Biochemist: Which surface does the binder cover? The target is an HTH arsR-type domain-containing protein, and the design is an 89-residue minibinder.

Target: MKVKQTAKIFKALSNENRLELFLQIAQAEQASFEEPTCDGCFVQHIAAKLNLGAPTISHHLKELVNAELIHTEKAGKNVVARVNRETLQLVIALLKL

Starting design: GNAEEEVKEFLKKILENLKEYKDDFKEIYEEFDEEGEPSEDKADEFFEEILDKMDELDLDDQEDKLGKILGKYDVIMAYKDAMELFKEL

Co-folded model of the target and the binder:
């Protein structure tokens, strides 16, 4: 079971643009913990930094959500994405030999 | 005008690389082939289905190229160009 879930996670991260989106989400989330105000957490701001169109970002977010790598929520007209740390901890635990 | 032709040429090159899968993409075109003015939401939905199909078929190079086109050009213009090109398949 853990191996099958981990394989889905690696497949989701195997696309270069989707991996970059995931890393930018993690970076934006970390910055919001270190500073009181962070408007960089909105997916729209991350999308602009990556020069990816709305349908491309929507596609990649859906794949990341389906792999349980992120959660999304609405903040008015904006979307906020956050890393699912429980999923990452499972992968880290599996890879420690 | 001139920007519209540049988008068309870009999409033509991508579709030429996808000729062996044209039945798969034609099915998506047929779902979206309707009368009226396209909306941004409809254009986004169409391209999301195209990208989903490219990912399913492991066409990462074409998926990445389309993603960059959609980040550079107006999505409604790209949609109109794509529908015209897919009609010829």

Structural biologist: The binder's third and fourth helices cover a mostly helical patch, from target Lys11 to Arg18 and from Asn51 to Glu63. All structures and binding changes here are computed predictions, with no laboratory measurement behind them.

Biochemist: The first step changes binder Phe47 to Leu and Gly71 to Leu. What happens?

Structural biologist: Phe47, in helix 3, rests on target Pro55, while Gly71, in helix 4, grazes target Asn51, Leu52 and Gly53. The variant is expected to be a weaker binder, so the starting design remains the running best. No reliable pose emerges; losing the ring or crowding the glycine site could be responsible.

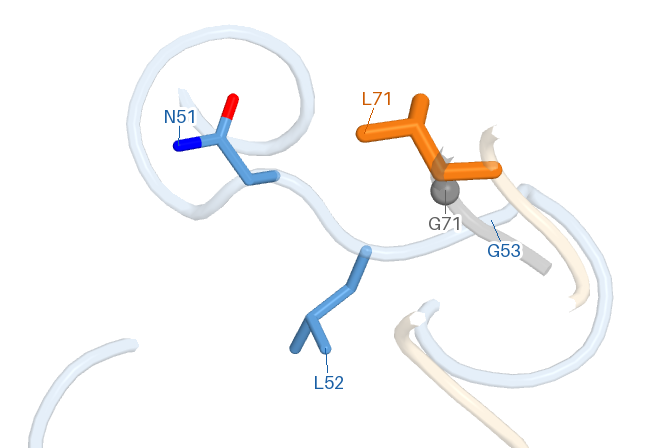
Gly71 to Leu near target Asn51, Leu52 and Gly53, with the old side chain gray, the new one orange and target residues blue. In every panel, a dashed line is a polar contact in that particular model; some don't hold up in repeat predictions, and the text doesn't count them.

Biochemist: What about Asp52 to Tyr with Leu70 to Phe?

Structural biologist: Asp52 hydrogen-bonds to target His59 and forms a salt bridge with Lys62; Leu70 skims target Gly53, Pro55 and Thr56. A weaker binder is expected, and both edits are dropped. Its placement is uncertain, but tyrosine lacks the charge for that bridge.

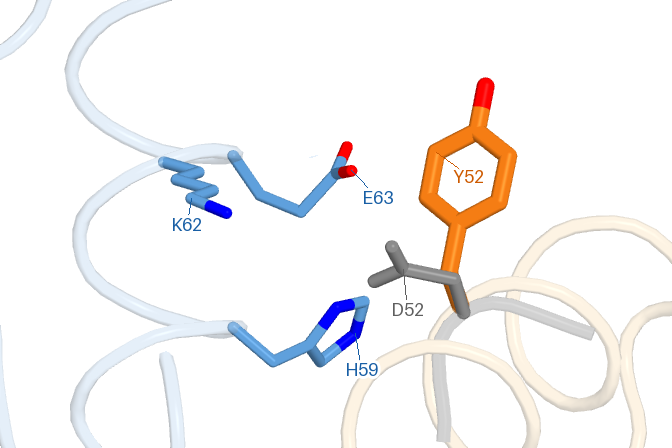
Asp52 to Tyr beside target His59, Lys62 and Glu63.

Biochemist: And Asp55 to Glu alone?

Structural biologist: Asp55, in helix 3, pairs with target Arg18 and lies against His59, near the target's negative Glu63. This is expected to be a stronger binder and becomes the running best. Glu55 keeps those contacts, adds a salt bridge to target Lys11 and packs against target Glu63. The extra reach probably outweighs the continuing repulsion.

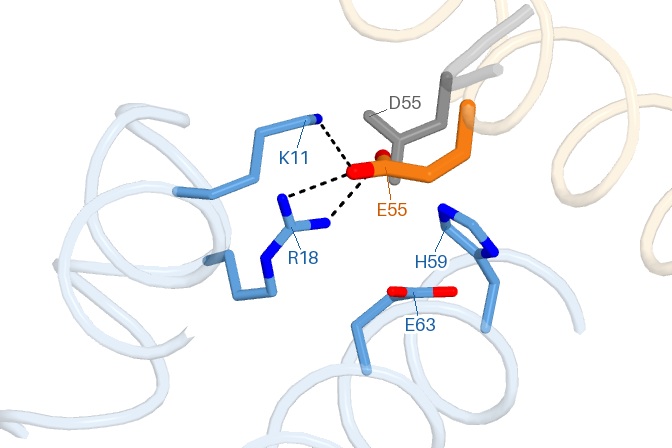
Asp55 to Glu among target Lys11, Arg18, His59 and Glu63.

Biochemist: How does Glu48 to Thr fare?

Structural biologist: Glu48 hydrogen-bonds to target Ser58, packs against it and His59, and bridges to Lys62. The expectation is a weaker binder, so glutamate stays. Threonine retains only the packing on Ser58. Binder Asp52 now leans on target Lys62, apparently too little to replace the lost polar bonds.

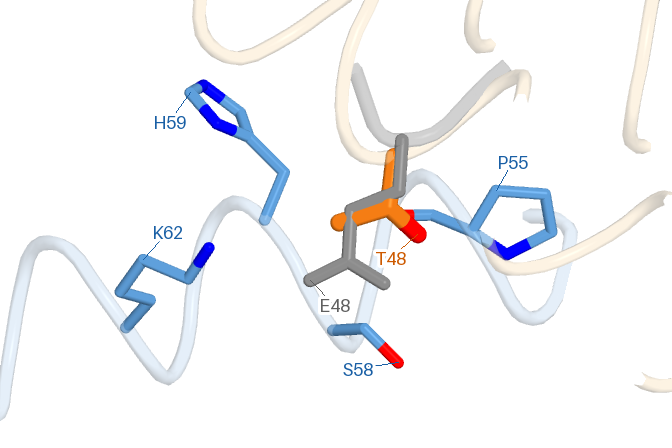
Glu48 to Thr with target Ser58, His59 and Lys62.

Biochemist: Next, binder Asp52 to Leu and Glu63 to Asn?

Structural biologist: Both original residues hydrogen-bond to target His59; Asp52 also pairs with target Lys62, and binder Glu63 with target Arg18. This variant is expected to bind more weakly and is set aside. It cannot be placed reliably, and the two lost charges cannot be judged separately.

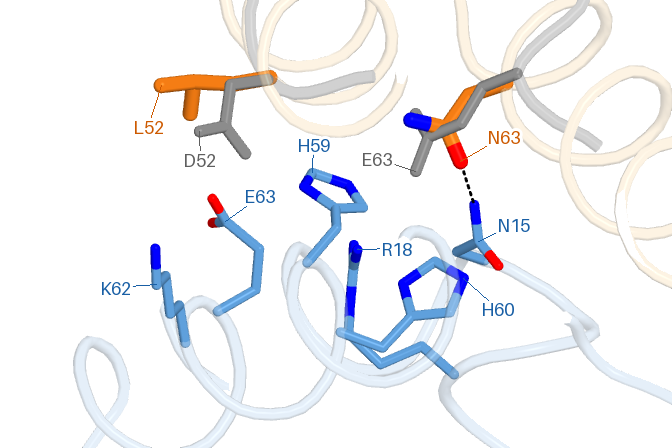
Binder Glu63 to Asn and Asp52 to Leu near target Arg18, His59 and Lys62.

Biochemist: What do Asp44 to Asn and Asp64 to Asn do?

Structural biologist: Asp44 brushes target Ala54 and Pro55, and Asp64, in helix 4, hydrogen-bonds to target Asn15. Together the edits are expected to make a stronger binder, and both carry forward. Asn44 remains peripheral, while Asn64 bonds to target Asn15 and Asn17. An amide both donates and accepts hydrogen bonds, which may suit these partners, though neither edit is isolated.

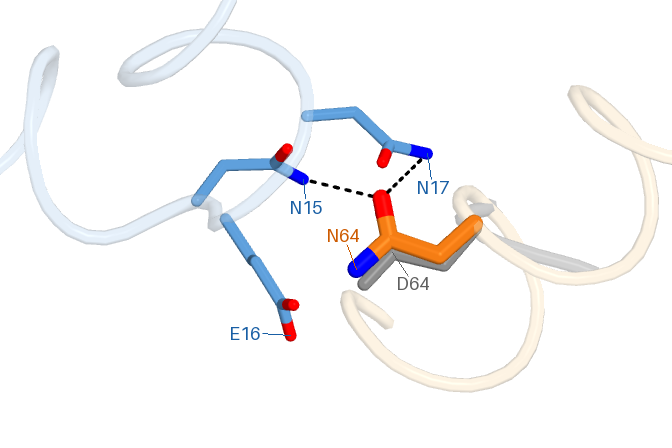
Asp64 to Asn beside target Asn15, Glu16 and Asn17.

Biochemist: Then Glu48 to Asp with Leu51 to Glu?

Structural biologist: Glu48 links target Ser58 and Lys62, and Leu51 sits against target Thr56 and His59. A much weaker binder is expected, so neither edit survives. There is no trustworthy pose, but aspartate may fall short, and burying a charge in leucine's place is usually costly.

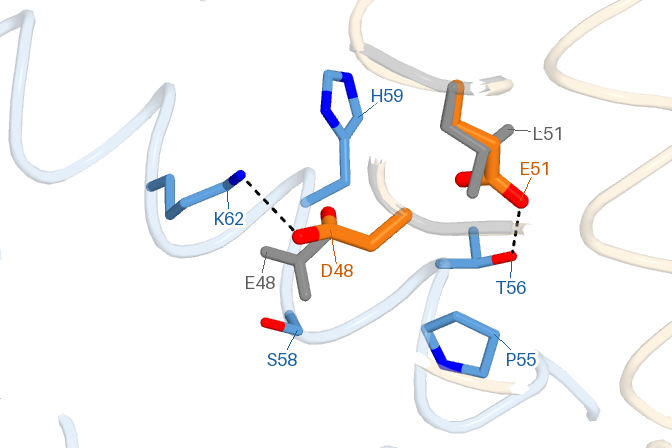
Glu48 to Asp and Leu51 to Glu facing target Thr56, Ser58, His59 and Lys62.

Biochemist: And binder Leu51 to Phe with Glu63 to Lys?

Structural biologist: Leu51 covers target Thr56 and His59, while binder Glu63 engages target Arg18 and His59. This pair is expected to bind far more weakly and is discarded. Its contacts are unresolved. The ring might be too bulky, or the lysine might repel Arg18.

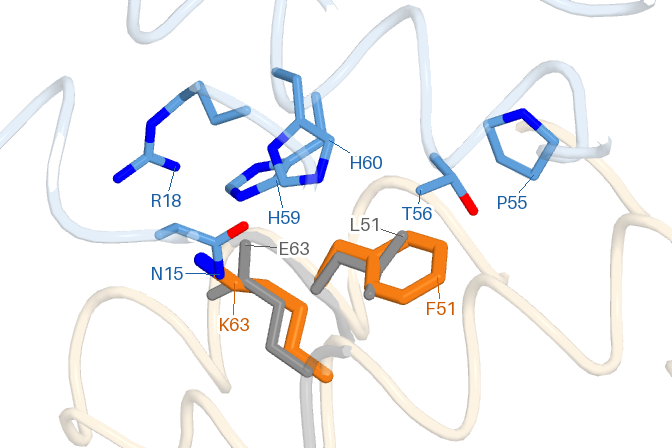
Binder Glu63 to Lys and Leu51 to Phe near target Arg18, Thr56 and His59.

Biochemist: What follows from Glu55 to Asp with Leu70 to Ala?

Structural biologist: Glu55 bridges to target Arg18 and packs against target His59 and Glu63; Leu70 lightly meets target Gly53, Pro55 and Thr56. The result is expected to be a much weaker binder, leaving the running best unchanged. No dependable arrangement appears. Undoing the earlier lengthening probably hurts, and alanine may also loosen the binder's own packing.

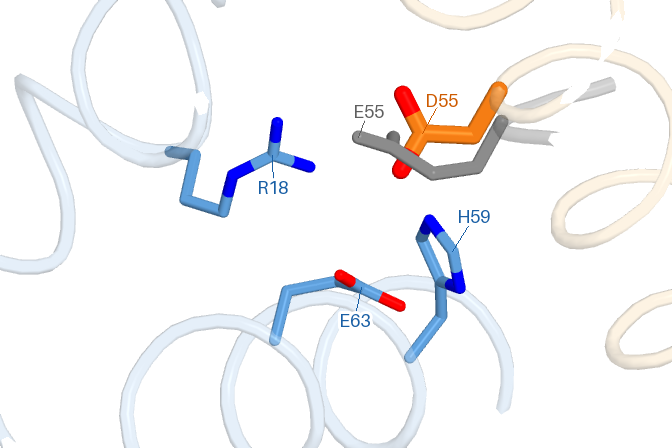
Glu55 to Asp with target Arg18, His59 and Glu63.

Biochemist: How about binder Asn17 to Glu and Glu63 to Ile?

Structural biologist: Binder Asn17, in helix 1, has no persistent target contact. Binder Glu63 bridges to target Arg18 and both bonds to and packs against His59. A much stronger binder is expected, making this the running best. Glu17 still has no steady partner, and Ile63 only grazes target Asn15, His59 and His60, so the contacts do not explain the gain. Removing an acid from an acid-rich face might help, but neither edit can take sole credit.

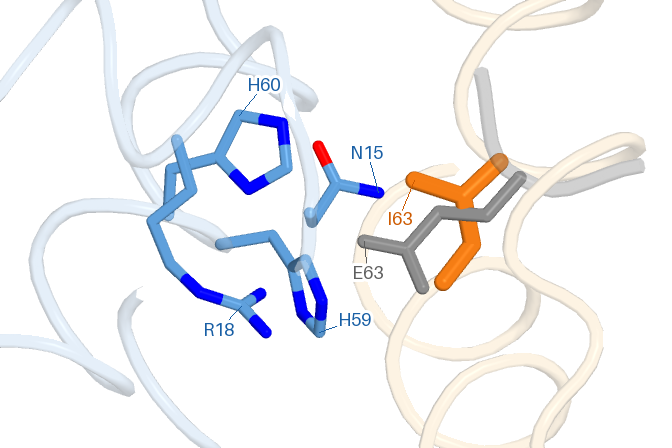
Binder Glu63 to Ile among target Asn15, Arg18, His59 and His60.

Biochemist: What of Ala3 to Glu with Asp60 to Gln?

Structural biologist: Ala3, in helix 1, makes no lasting target contact, and Asp60, in helix 4, hydrogen-bonds to target Asn15. Expected binding is about the same, so the running best stands. Glu3 gains no partner and Gln60 keeps the bond, which probably explains the similarity.

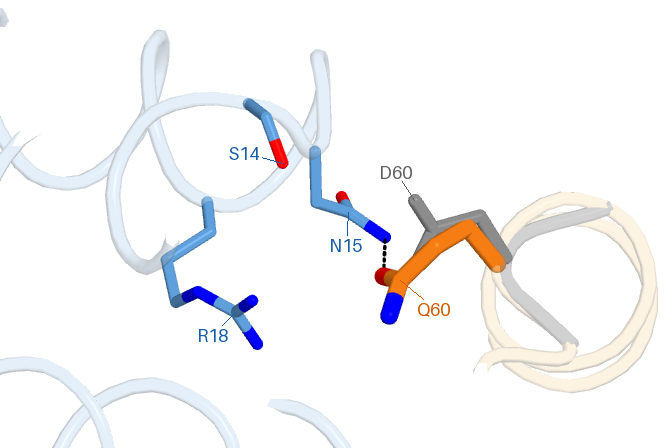
Asp60 to Gln near target Ser14, Asn15 and Arg18.

Biochemist: And Asn64 to Ser with Gly71 to Thr?

Structural biologist: Asn64 bonds to target Asn15 and Asn17, while Gly71 skims the target loop from Asn51 to Gly53. This is expected to be a far weaker binder and is dropped. Serine loses both bonds, and threonine presses against target Asn51 and Leu52. Either the lost bonds or the added bulk could account for it.

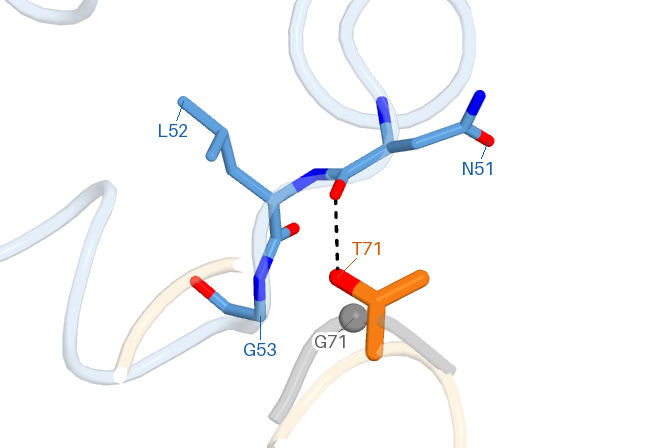
Gly71 to Thr beside target Asn51, Leu52 and Gly53.

Biochemist: What does Asp60 to Gln do by itself?

Structural biologist: Asp60's partner is again target Asn15. The variant is expected to be a comparable binder, and aspartate stays. Glutamine preserves the hydrogen bond, suggesting that charge is dispensable here.

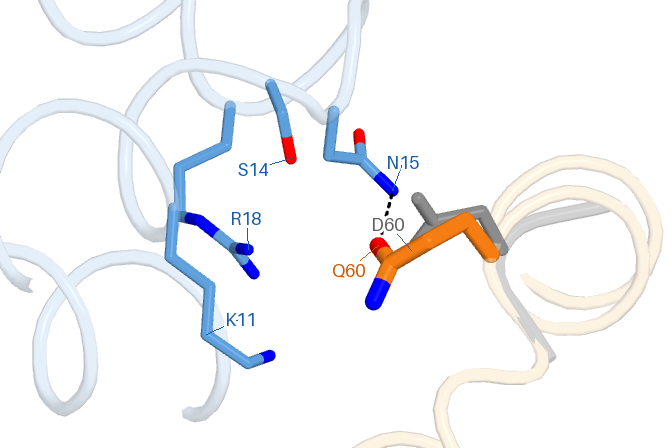
Asp60 to Gln with target Lys11, Ser14, Asn15 and Arg18.

Biochemist: Next, Glu55 to His with Lys68 to Glu?

Structural biologist: Glu55 now pairs with target Arg18, hydrogen-bonds to His59 and packs against target His59 and Glu63. Lys68 brushes target Asn51 and Leu52. A weaker binder is expected, so neither is kept. His55 contacts target Lys11, His59 and Glu63, bonding to the last, while Glu68 only grazes Leu52. The missing Arg18 bridge is a plausible cause, though the charge reversal may contribute.

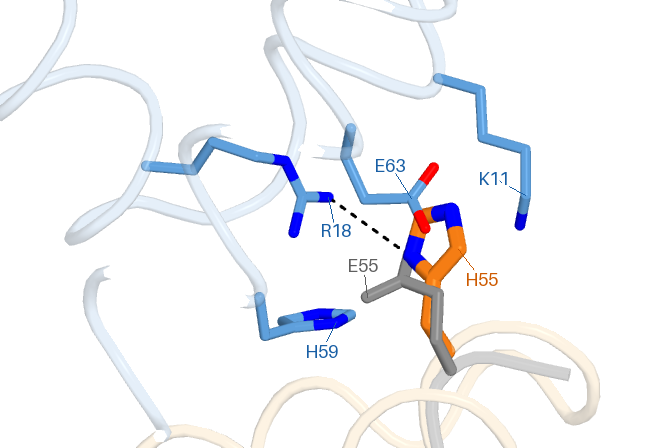
Glu55 to His among target Lys11, Arg18, His59 and Glu63.

Biochemist: How do Phe47 to Leu and Glu55 to Ala fare?

Structural biologist: Phe47 lies on target Pro55, and Glu55 reaches target Arg18, His59 and Glu63. The design is expected to bind much more weakly and is set aside. Leu47 still covers Pro55, but Ala55 loses the salt bridge and hydrogen bond. That loss seems the likelier cause, despite added packing by binder Glu48 on target Ser58 and His59.

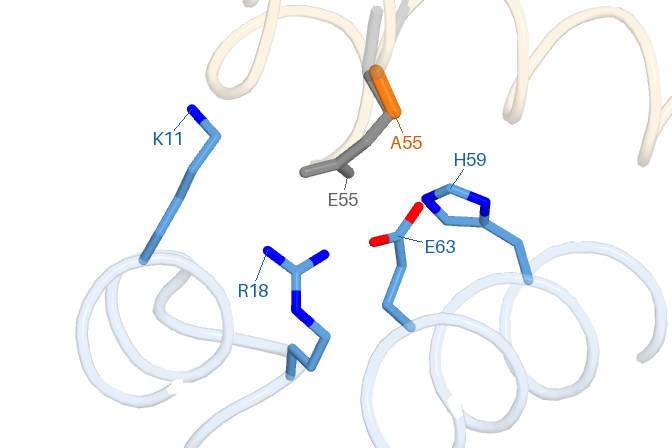
Glu55 to Ala facing target Lys11, Arg18, His59 and Glu63.

Biochemist: What about Ile63 to Met with Gly71 to Asp?

Structural biologist: Both original residues make only glancing contacts, Ile63 with target Asn15, His59 and His60, and Gly71 with the target's Asn51 loop. A far weaker binder is expected, and the running best holds. Met63 packs against target His59 and makes a backbone hydrogen bond with Thr56, while Asp71 meets target Gly53. The binder shifts, gaining packing on that loop but losing the links from Phe47, Glu48 and Leu51 to target Pro55, Ser58 and Thr56, respectively. The new helix 4 contacts may come at helix 3's expense.

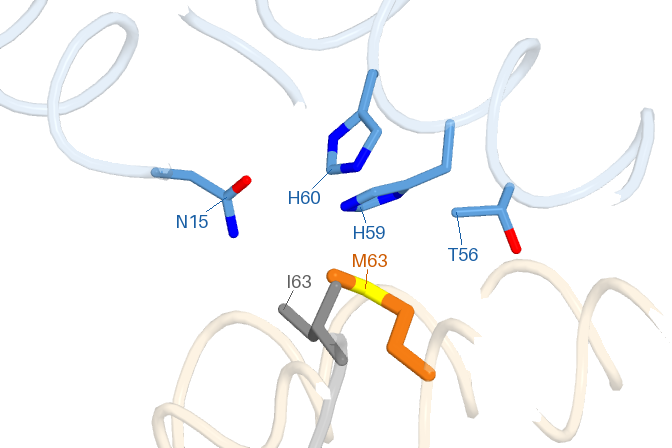
Ile63 to Met near target Asn15, Thr56, His59 and His60.

Biochemist: And Glu48 to Asp with Leu51 to Lys?

Structural biologist: Glu48 holds target Ser58 and Lys62, and Leu51 nestles against target Pro55, Thr56 and His59. This is expected to be a much weaker binder and goes no further. No convincing pose is found. Position 51 may tolerate neither charge, but both charged variants also shorten Glu48, which could explain both results.

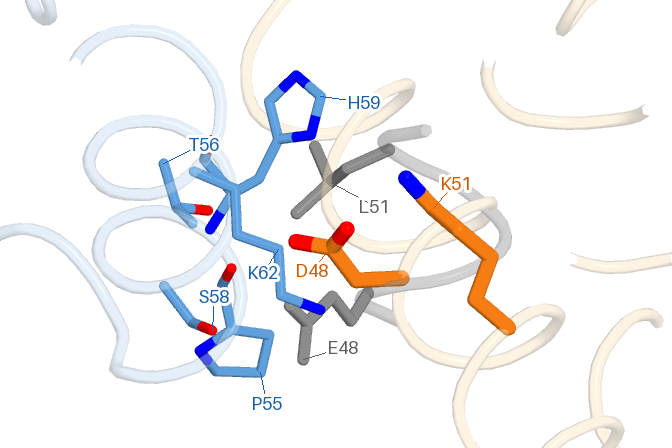
Glu48 to Asp and Leu51 to Lys beside target Pro55, Thr56, Ser58, His59 and Lys62.

Biochemist: What happens with Asn44 to Leu and Glu55 to Ser?

Structural biologist: Asn44 just reaches target Pro55, while Glu55 engages target Arg18, His59 and Glu63. The expectation is a far weaker binder, so both edits are rejected. Leu44 packs against Pro55, and Ser55 bonds only to target Glu63. Serine, short and neutral, probably cannot replace the Arg18 bridge, although leucine's effect is not separated.

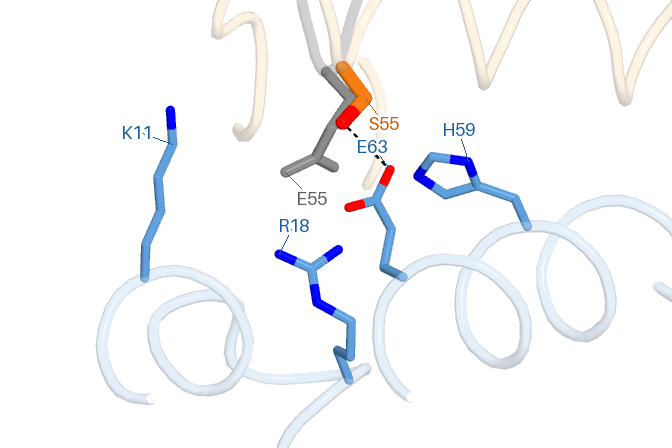
Glu55 to Ser with target Lys11, Arg18, His59 and Glu63.

Biochemist: Which design is best overall?

Structural biologist: The one carrying binder Asn17 to Glu, Asp44 to Asn, Asp55 to Glu, Glu63 to Ile and Asp64 to Asn. It is expected to be a much stronger binder than the start, with a confidently predicted interface.

Final design: GNAEEEVKEFLKKILEELKEYKDDFKEIYEEFDEEGEPSEDKANEFFEEILDKMEELDLDDQINKLGKILGKYDVIMAYKDAMELFKEL

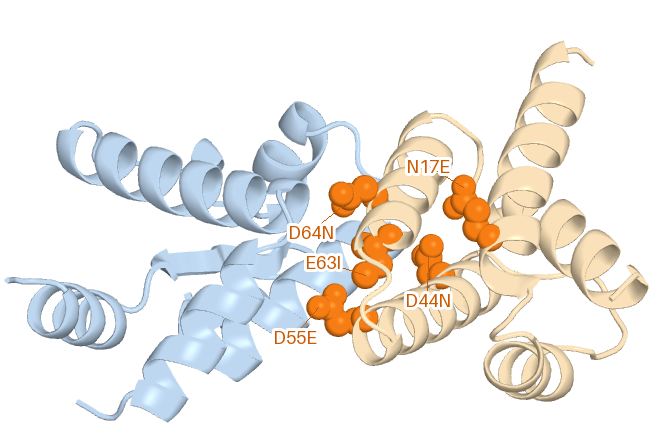
The final complex, with the target pale blue, the binder pale orange and side chains that differ from the start as orange spheres.

Biochemist: So what does this target want from a binder?

Structural biologist: The predictions favor acids facing its positive residues: binder Glu48 and Asp52 at target Lys62, Glu55 at target Arg18, and Asp58 at target Lys11. Single edits support glutamate over threonine at 48 and over aspartate at 55. Alongside these, hydrophobic Phe47 and Leu51 cover the patch formed by target Pro55, Thr56 and His59.

On helix 4, they favor hydrogen-bonding side chains: Asn64 for target Asn15 and Asn17, and either aspartate or glutamine at 60 for target Asn15. Binder position 63 can do without a salt bridge and holds isoleucine in the best design.

With less certainty, because the edits come in pairs, the predictions argue against removing the acids at binder positions 52 and 55, putting charge or a ring at 51, and replacing Gly71 with anything larger.